# Side-chain swaps in a minibinder against SixA

The phosphohistidine phosphatase SixA from Oleiharenicola lentus presents a chemically mixed site, built largely from loops. A tyrosine, several prolines and small aliphatic side chains lie among both acidic and basic residues. A binder has to cover the nonpolar surface without leaving the nearby charges short of water or partners.

Target sequence: MRRMTIYLIRHAHAVEGDDDARRPLSDKGRRQIRAMAKFLRRSGRLKTREFWHSPLERAKNTAALLAGDMELDAKLSEVAGVEPYANPATMAAKLKSIRRSVAVVGHEPHLSALATLLILGRAEHPVLVLKKGAVAALERKDGRWALRWQVSPKEIA

Starting 67-residue binder: DEIAEILFRLISKGGKKPTEKRIKMAKNVYFAYNYLKKKEGDSVNPEKAVKEMMKQQEDYEEYEDYD

The two are predicted to dock like this:
Amino acid sequence: MRRMTIYLIRHAHAVEGDDDARRPLSDKGRRQIRAMAKFLRRSGRLKTREFWHSPLERAKNTAALLAGDMELDAKLSEVAGVEPYANPATMAAKLKSIRRSVAVVGHEPHLSALATLLILGRAEHPVLVLKKGAVAALERKDGRWALRWQVSPKEIA
Amino acid sequence: DEIAEILFRLISKGGKKPTEKRIKMAKNVYFAYNYLKKKEGDSVNPEKAVKEMMKQQEDYEEYEDYD
């Protein structure tokens, strides 16, 4: 396989609360996901049914609602190494080793550090950042990574 | 709470009153550290761990305003 696309997804807007791990998506977050799902369905740009998400509820719920609103028969998996301050090298190693497209639902600052590490070989000084609900597509070809596109809910509203 | 004191010191450096943005950053790191503590136990060096998390958050925040 010479070319493969990975999708990085930042969880949608969540309600503030004292139990951070269980913070639910807000009404704004649900609207962000609905808009993004409509765009991705109509454009056909997200070409995977496999979603990896962080153990935090806002990421899990973003993955579930996005896949549901896109009407995907999706496989959702909780994965380690994508929490907000996780070492980006951990998930980067997993992404370099697979031969299939996946979507990773996670958090900032981890997602921008992960993307920067894949593209430039260093995690510091982000080459891109993701807004809540945004999707970035990174393509791997011949061991090199490039950003193909990024879309945020604000841009398609 | 040792972690809360470390974070308050970091966001108050230079004698300045911390901004809402820096308070939010510290709150995010506080939650993340305590999540890991619950899952894996205390870090060998908690101050170093939270300083590294704050640095990662600060690097991201430097670029967020462009989008």

All structures here are computed, and each binding outcome is read from the modelled interface, not from an experiment.

In the starting model, binder helix 2 pairs K24 and K27 with target E16, while binder helices 2 and 3 both meet target Y85. Further along helix 3, binder Y60 and Y63 reach the surface around target P109 and P126. Each variant carries one or more swaps in the binder and is compared with the parent, the best design up to that point.

## Q57Y

Q57Y ranks worse than the starting design. In the parent, Q57 on helix 3 lies against target Y85 and hydrogen-bonds to it. The variant cannot be placed reliably, so its contacts are unknown, although a bulky ring may crowd that tyrosine. The swap is dropped.

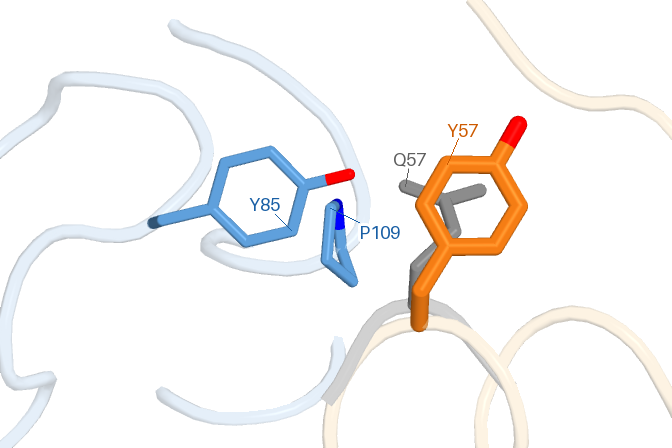
Q57Y beside target Y85 and P109, with the old side chain in gray, the new one in orange and target residues in blue. Only one of the repeated predictions is pictured each time, with dashes for its possible hydrogen bonds; only those that persist from model to model count as bonds in the text.

## Q56M

With Q56M, predicted binding is improved. Q56 on helix 3 rests against target Y85 and P109, and methionine keeps both contacts while extending to target H110. A flexible, nonpolar chain plausibly suits these rings better than an amide with no hydrogen bond to the target. This variant becomes the parent.

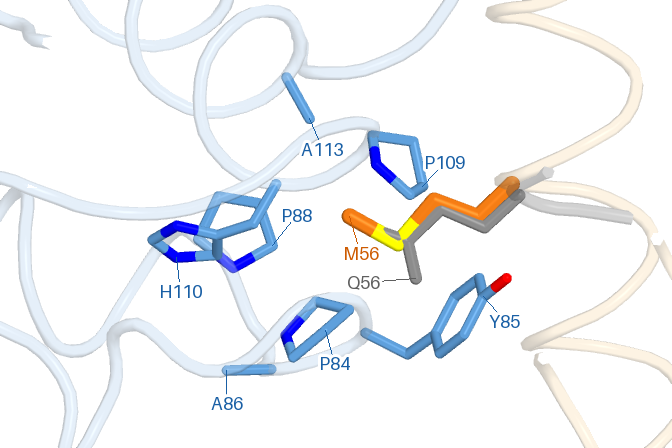
Q56M with target Y85, P109, H110 and neighboring residues.

## Y35L+M56I

Y35L+M56I scores far below the parent and yields no dependable model of the complex. The swaps remove the helix 2 tyrosine that covers target A21 and L56, and replace the methionine with a shorter, β-branched residue. Either could spoil the fit, and neither is kept.

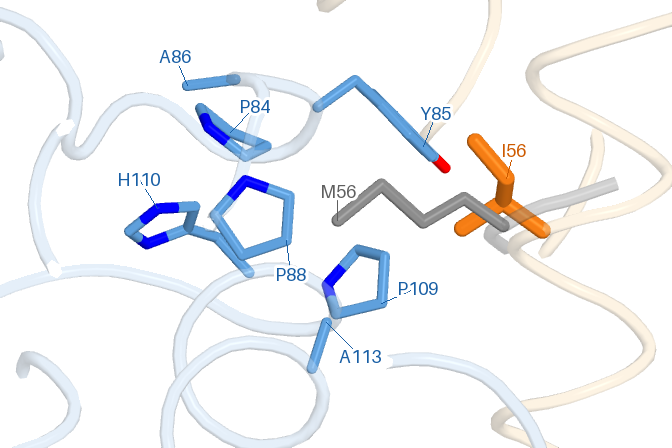
M56I with target Y85, P109, H110 and neighboring residues.

## M53F+Q57A

M53F+Q57A is predicted to boost binding. Both helix 3 positions still touch target Y85, although alanine gives up the glutamine's hydrogen bond. An aromatic neighbor combined with a small one may seat the target ring more snugly, but the two contributions cannot be separated. Elsewhere, binder Y35 gains target P55 and E83, and binder Y60 loses its hydrogen bond to target R10. Both swaps carry forward.

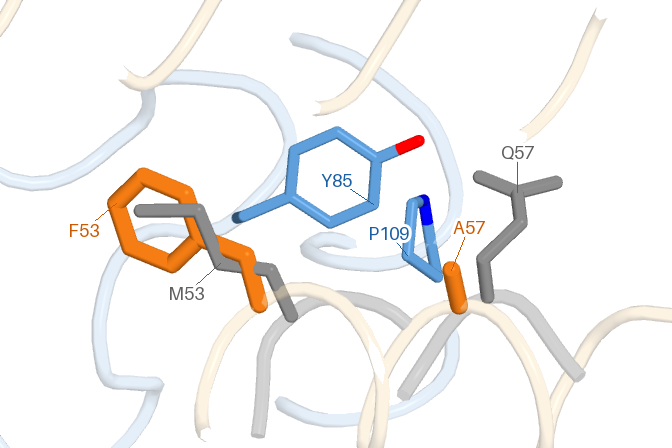
Q57A and M53F beside target Y85 and P109.

## M25Q+V29I+Y63A+E64D

Predicted affinity decreases sharply for M25Q+V29I+Y63A+E64D. On helix 2, I29 keeps the valine's contact with target Y85, while position 25 loses its marginal one. The binder shifts, and A63 meets target E108 and V129 where the tyrosine covered P126 and V129. Binder D64 gains a hydrogen bond to target Y85, but binder D59 loses its bonds to target H125. Removing the ring at 63 is one possible cause among several. The parent stands.

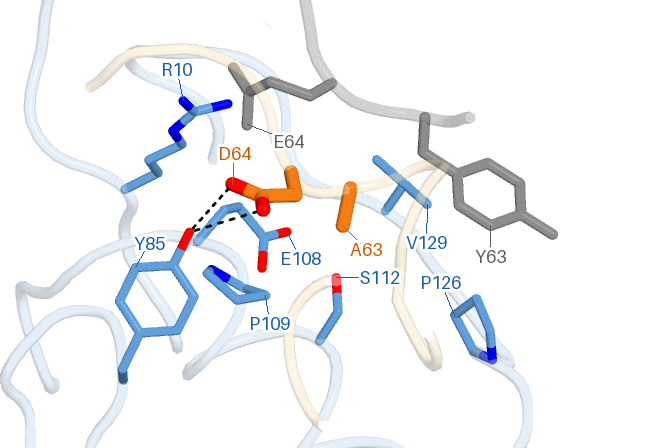
Y63A and E64D with target Y85, E108, P109, P126 and V129.

## Y60F+E64Q

Y60F+E64Q ranks far worse, and its placement on the target is uncertain. The parent's Y60 lies against target E108, P109 and V129, whereas its loop residue E64 has no lasting partner. The swaps remove only a hydroxyl and a charge, and the parent's contacts do not explain so large a drop. Both are discarded.

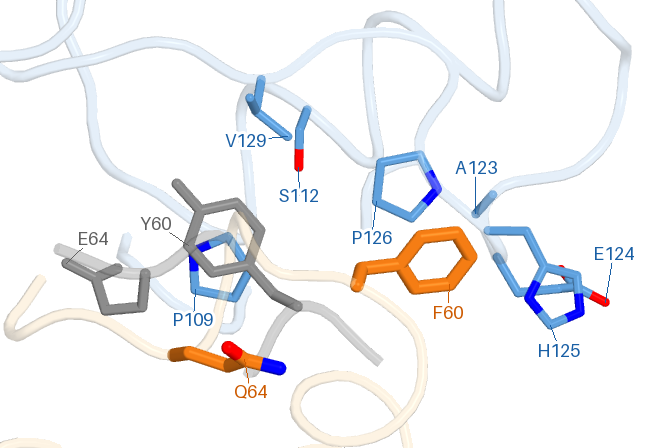
Y60F and E64Q laid onto the parent's pose, near target P109, S112, P126 and V129.

## A57K+D59Q+Y63R+D67E

For A57K+D59Q+Y63R+D67E, predicted binding is greatly reduced. Binder K57 still touches target Y85, and Q59 keeps the aspartate's bond to the target H125 backbone but loses the one to its side chain. Binder R63 adds hydrogen bonds to the backbone of target P126 and V127, while the terminal residue 67 remains peripheral. The new bonds may not repay the cost of setting charged side chains against largely nonpolar surface at 57 and 63. None of the swaps is retained.

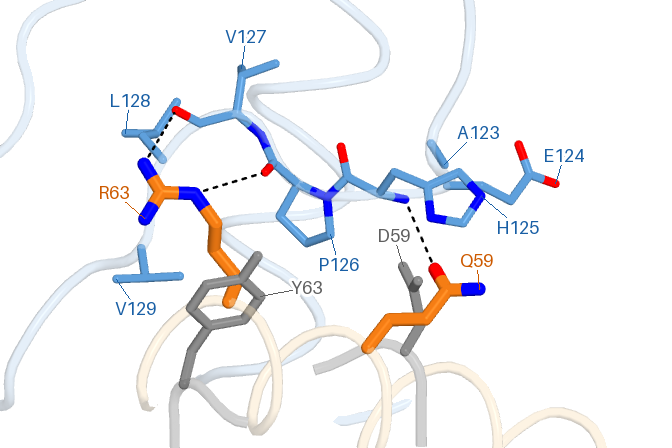
D59Q and Y63R along the target loop from A123 to V129.

## N28S+F31N+D59S+E64I

N28S+F31N+D59S+E64I scores above the parent. On helix 2, S28 adds a hydrogen bond to target Y85, which the asparagine only touched. Binder N31 hydrogen-bonds to target D20, replacing a phenyl ring that sat against the acidic D18 and D20. Binder S59 gives up the aspartate's contacts with target E124 and H125, while I64 brings a previously unengaged position onto target E108 and P109.

The binder also shifts, so that its Y60 reaches target A113 and P126 and bonds to the A123 backbone. Better matching of polar and nonpolar surfaces is a reasonable explanation, though no single swap can be credited. All four enter the parent.

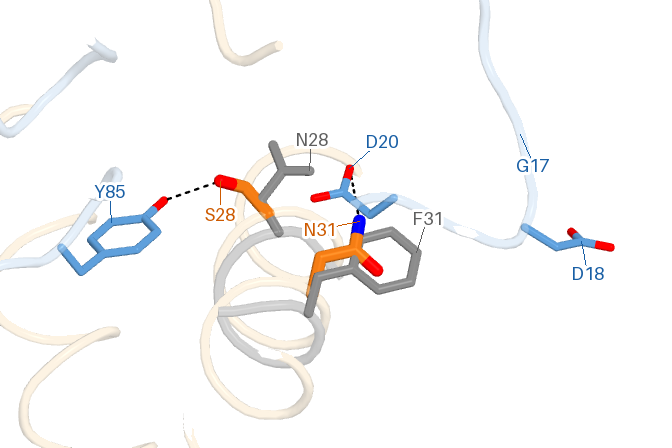
F31N and N28S with target D18, D20 and Y85.

## N45D+Y60F

With N45D+Y60F, predicted binding is essentially unchanged. Loop position 45 stays clear of the target. Binder F60 loses the hydrogen bond to the target A123 backbone but covers P109, S112, A113 and P126 just as tyrosine does. In this pose, the ring appears to matter more than the hydroxyl. The parent is retained.

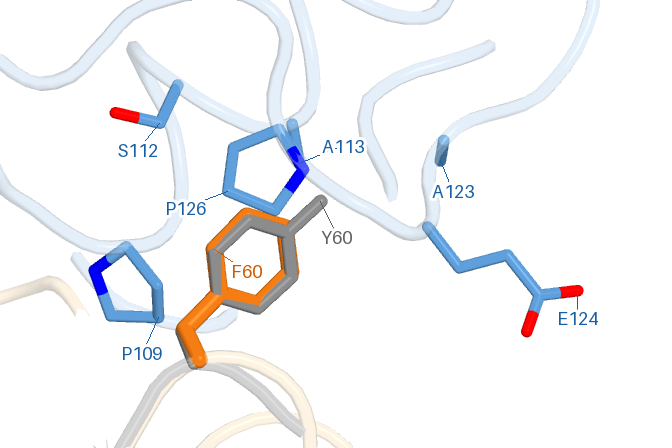
Y60F among target P109, S112, A113, A123 and P126.

## E52K+Y66F

Predicted affinity increases with E52K+Y66F. Position 52 on helix 3 has no persistent target contact before or after, and loop residue 66 only grazes target R10, Y85 and K132 with either ring. The swapped residues' contacts therefore do not explain the gain. It may be indirect, since binder D67 acquires a salt bridge to target K132, although binder K24 also comes near that like charge. This variant is the new parent.

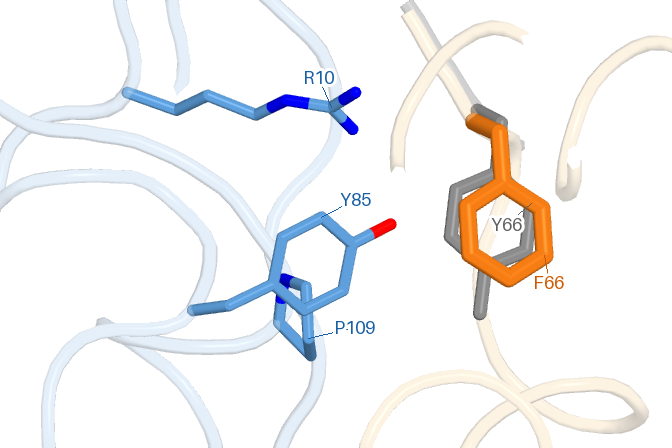
Y66F near target R10, Y85 and P109.

## A57K+D67E

A57K+D67E is predicted to diminish binding greatly, and no trustworthy pose emerges. In the parent, A57 sits against target Y85, while D67 touches target H11 and forms salt bridges with R23, R58 and K132. Lysine may crowd the tyrosine, or the longer glutamate may misplace its charge in the basic pocket. Both heavily penalized variants containing A57K also contain D67E, so the cause is unresolved. The pair is rejected.

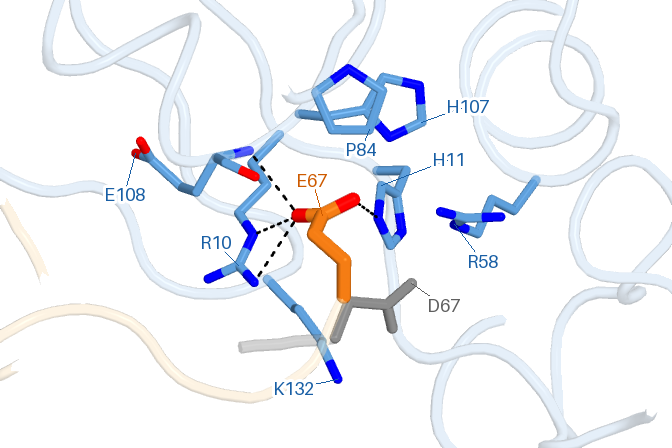
D67E with target R10, H11, R58 and K132.

## F8Y+Y60F

F8Y+Y60F scores about level with the parent. Position 8 on helix 1 does not engage the target. Binder F60 again preserves the ring contacts with target P109, S112, A113 and P126 without the bond to A123, which supports a dispensable hydroxyl in this pose. The earlier drop with Y60F+E64Q may thus reflect E64Q or that parent's different pose. Neither swap is adopted.

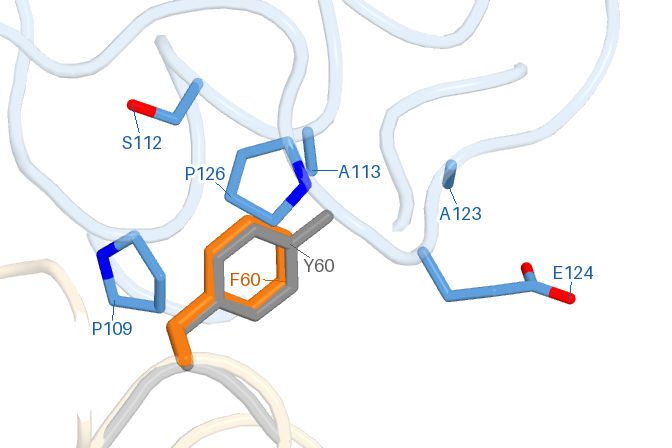
Y60F with target P109, S112, A113, A123 and P126.

## M25Y+Y60M

M25Y+Y60M ranks far worse. Position 25 still only brushes target Y85. Binder M60 reaches the same surface as the tyrosine but lacks the bond to target A123, and binder D67 loses close contact with target H11 and K132. Since phenylalanine does without that bond, the loss of a flat, rigid ring is the likelier problem at 60, though M25Y may contribute. The parent stays.

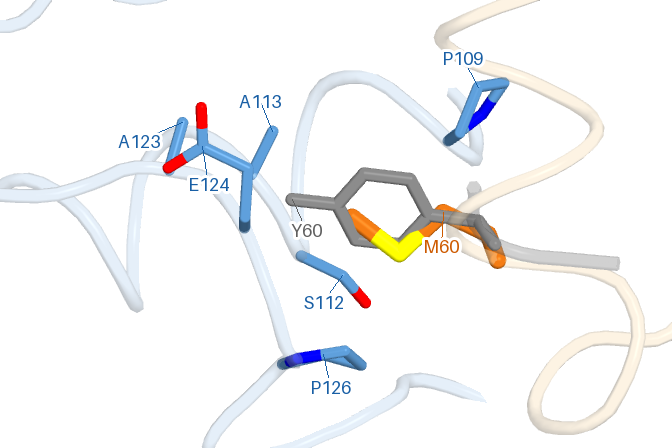
Y60M among target P109, S112, A113, A123 and P126.

## Y60N+F66W

Predicted binding is sharply reduced by Y60N+F66W. Binder N60 hydrogen-bonds to target S112 and still touches P109 and P126, but no longer reaches A113 or A123. Binder W66 settles against target P109, where phenylalanine was peripheral, and binder Y35 loses target P55 and E83. A small amide probably covers this patch poorly, although the larger ring at 66 could also disturb the fit. Both swaps are dropped.

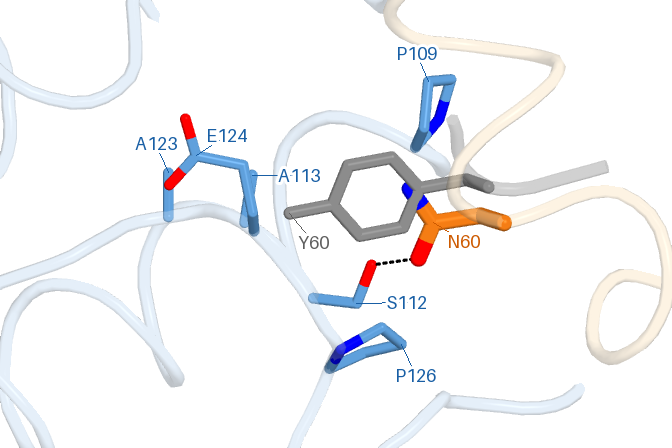
Y60N with target P109, S112, A113 and P126.

## F53M+M56R+Y60A+I64E

F53M+M56R+Y60A+I64E scores far below the parent. Binder M53 still meets target Y85, and R56 bonds to the Y85 backbone but leaves P109. Of the surface that Y60 covered, A60 retains only target P109. Binder E64 trades the isoleucine's contacts with target E108, P109 and V129 for a salt bridge to R10. Together, the new polar links seem unable to replace the lost nonpolar coverage, and the parent is kept.

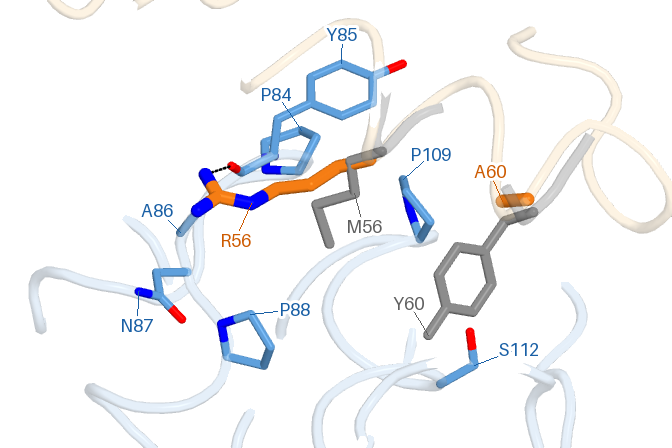
M56R and Y60A with target Y85, N87, P109 and S112.

## V29G+Y63H+D65L+D67N

Predicted affinity decreases steeply for V29G+Y63H+D65L+D67N, which has no reliable bound model. In the parent, V29 touches target Y85, Y63 covers target P126, and the backbone of D65 bonds to target R10. Glycine removes a side chain and may weaken helix 2, while N67 lacks the charge that pairs with target R23, R58 and K132. Any of the four swaps could contribute, and none carries forward.

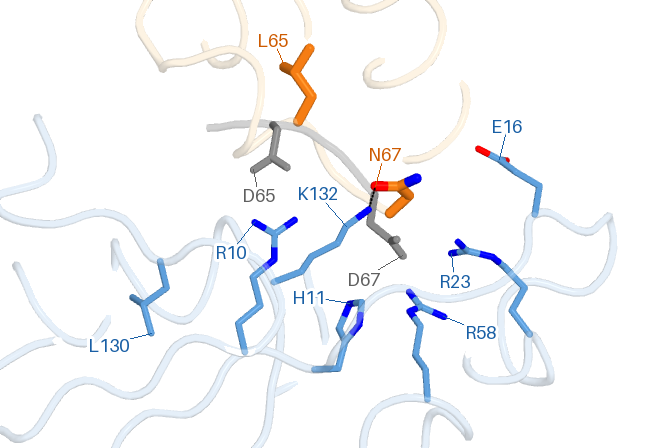
D67N and D65L with target R10, H11, R23, R58 and K132.

## Final design

The best design carries N28S+F31N+E52K+M53F+Q56M+Q57A+D59S+E64I+Y66F. It ranks far better than the starting design, and its interface is predicted with confidence.

Final sequence: DEIAEILFRLISKGGKKPTEKRIKMAKSVYNAYNYLKKKEGDSVNPEKAVKKFMKMAESYEEYIDFD

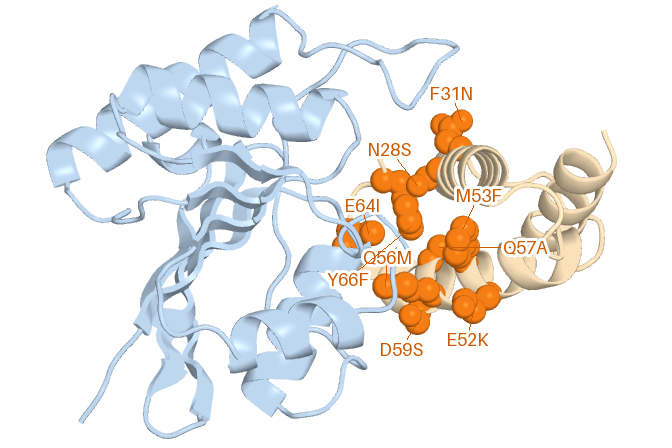
The final complex, with the target in pale blue, the binder in pale orange and side chains that differ from the start as orange spheres.

## What the predictions favor

The predictions favor a close, mostly nonpolar collar around target Y85, formed by binder V29, A32, F53, M56 and A57, with S28 supplying a hydrogen bond. Methionine at 56 is the only gain traced to a single swap. Position 57 does best small, and variants with tyrosine or lysine there score below their parents.

The patch formed by target P109, S112, A113 and P126 is best covered by an aromatic ring at binder position 60, either tyrosine or phenylalanine in the final pose. Binder Y63 and I64 extend the coverage across target P126, P109 and V129, while binder Y35 covers target A21, P55 and L56.

Polar residues fit where they have complementary partners: binder K27 with target E16, binder N31 with target D20, binder K39 with target E83, and binder D67 with target R23, R58 and K132. Variants that lengthen or neutralize D67, remove the ring at 35, 60 or 63, or put a charge at 56 all rank far worse, although each carries other swaps too. On this evidence, the main thing to avoid is giving up nonpolar coverage for an extra hydrogen bond or salt bridge.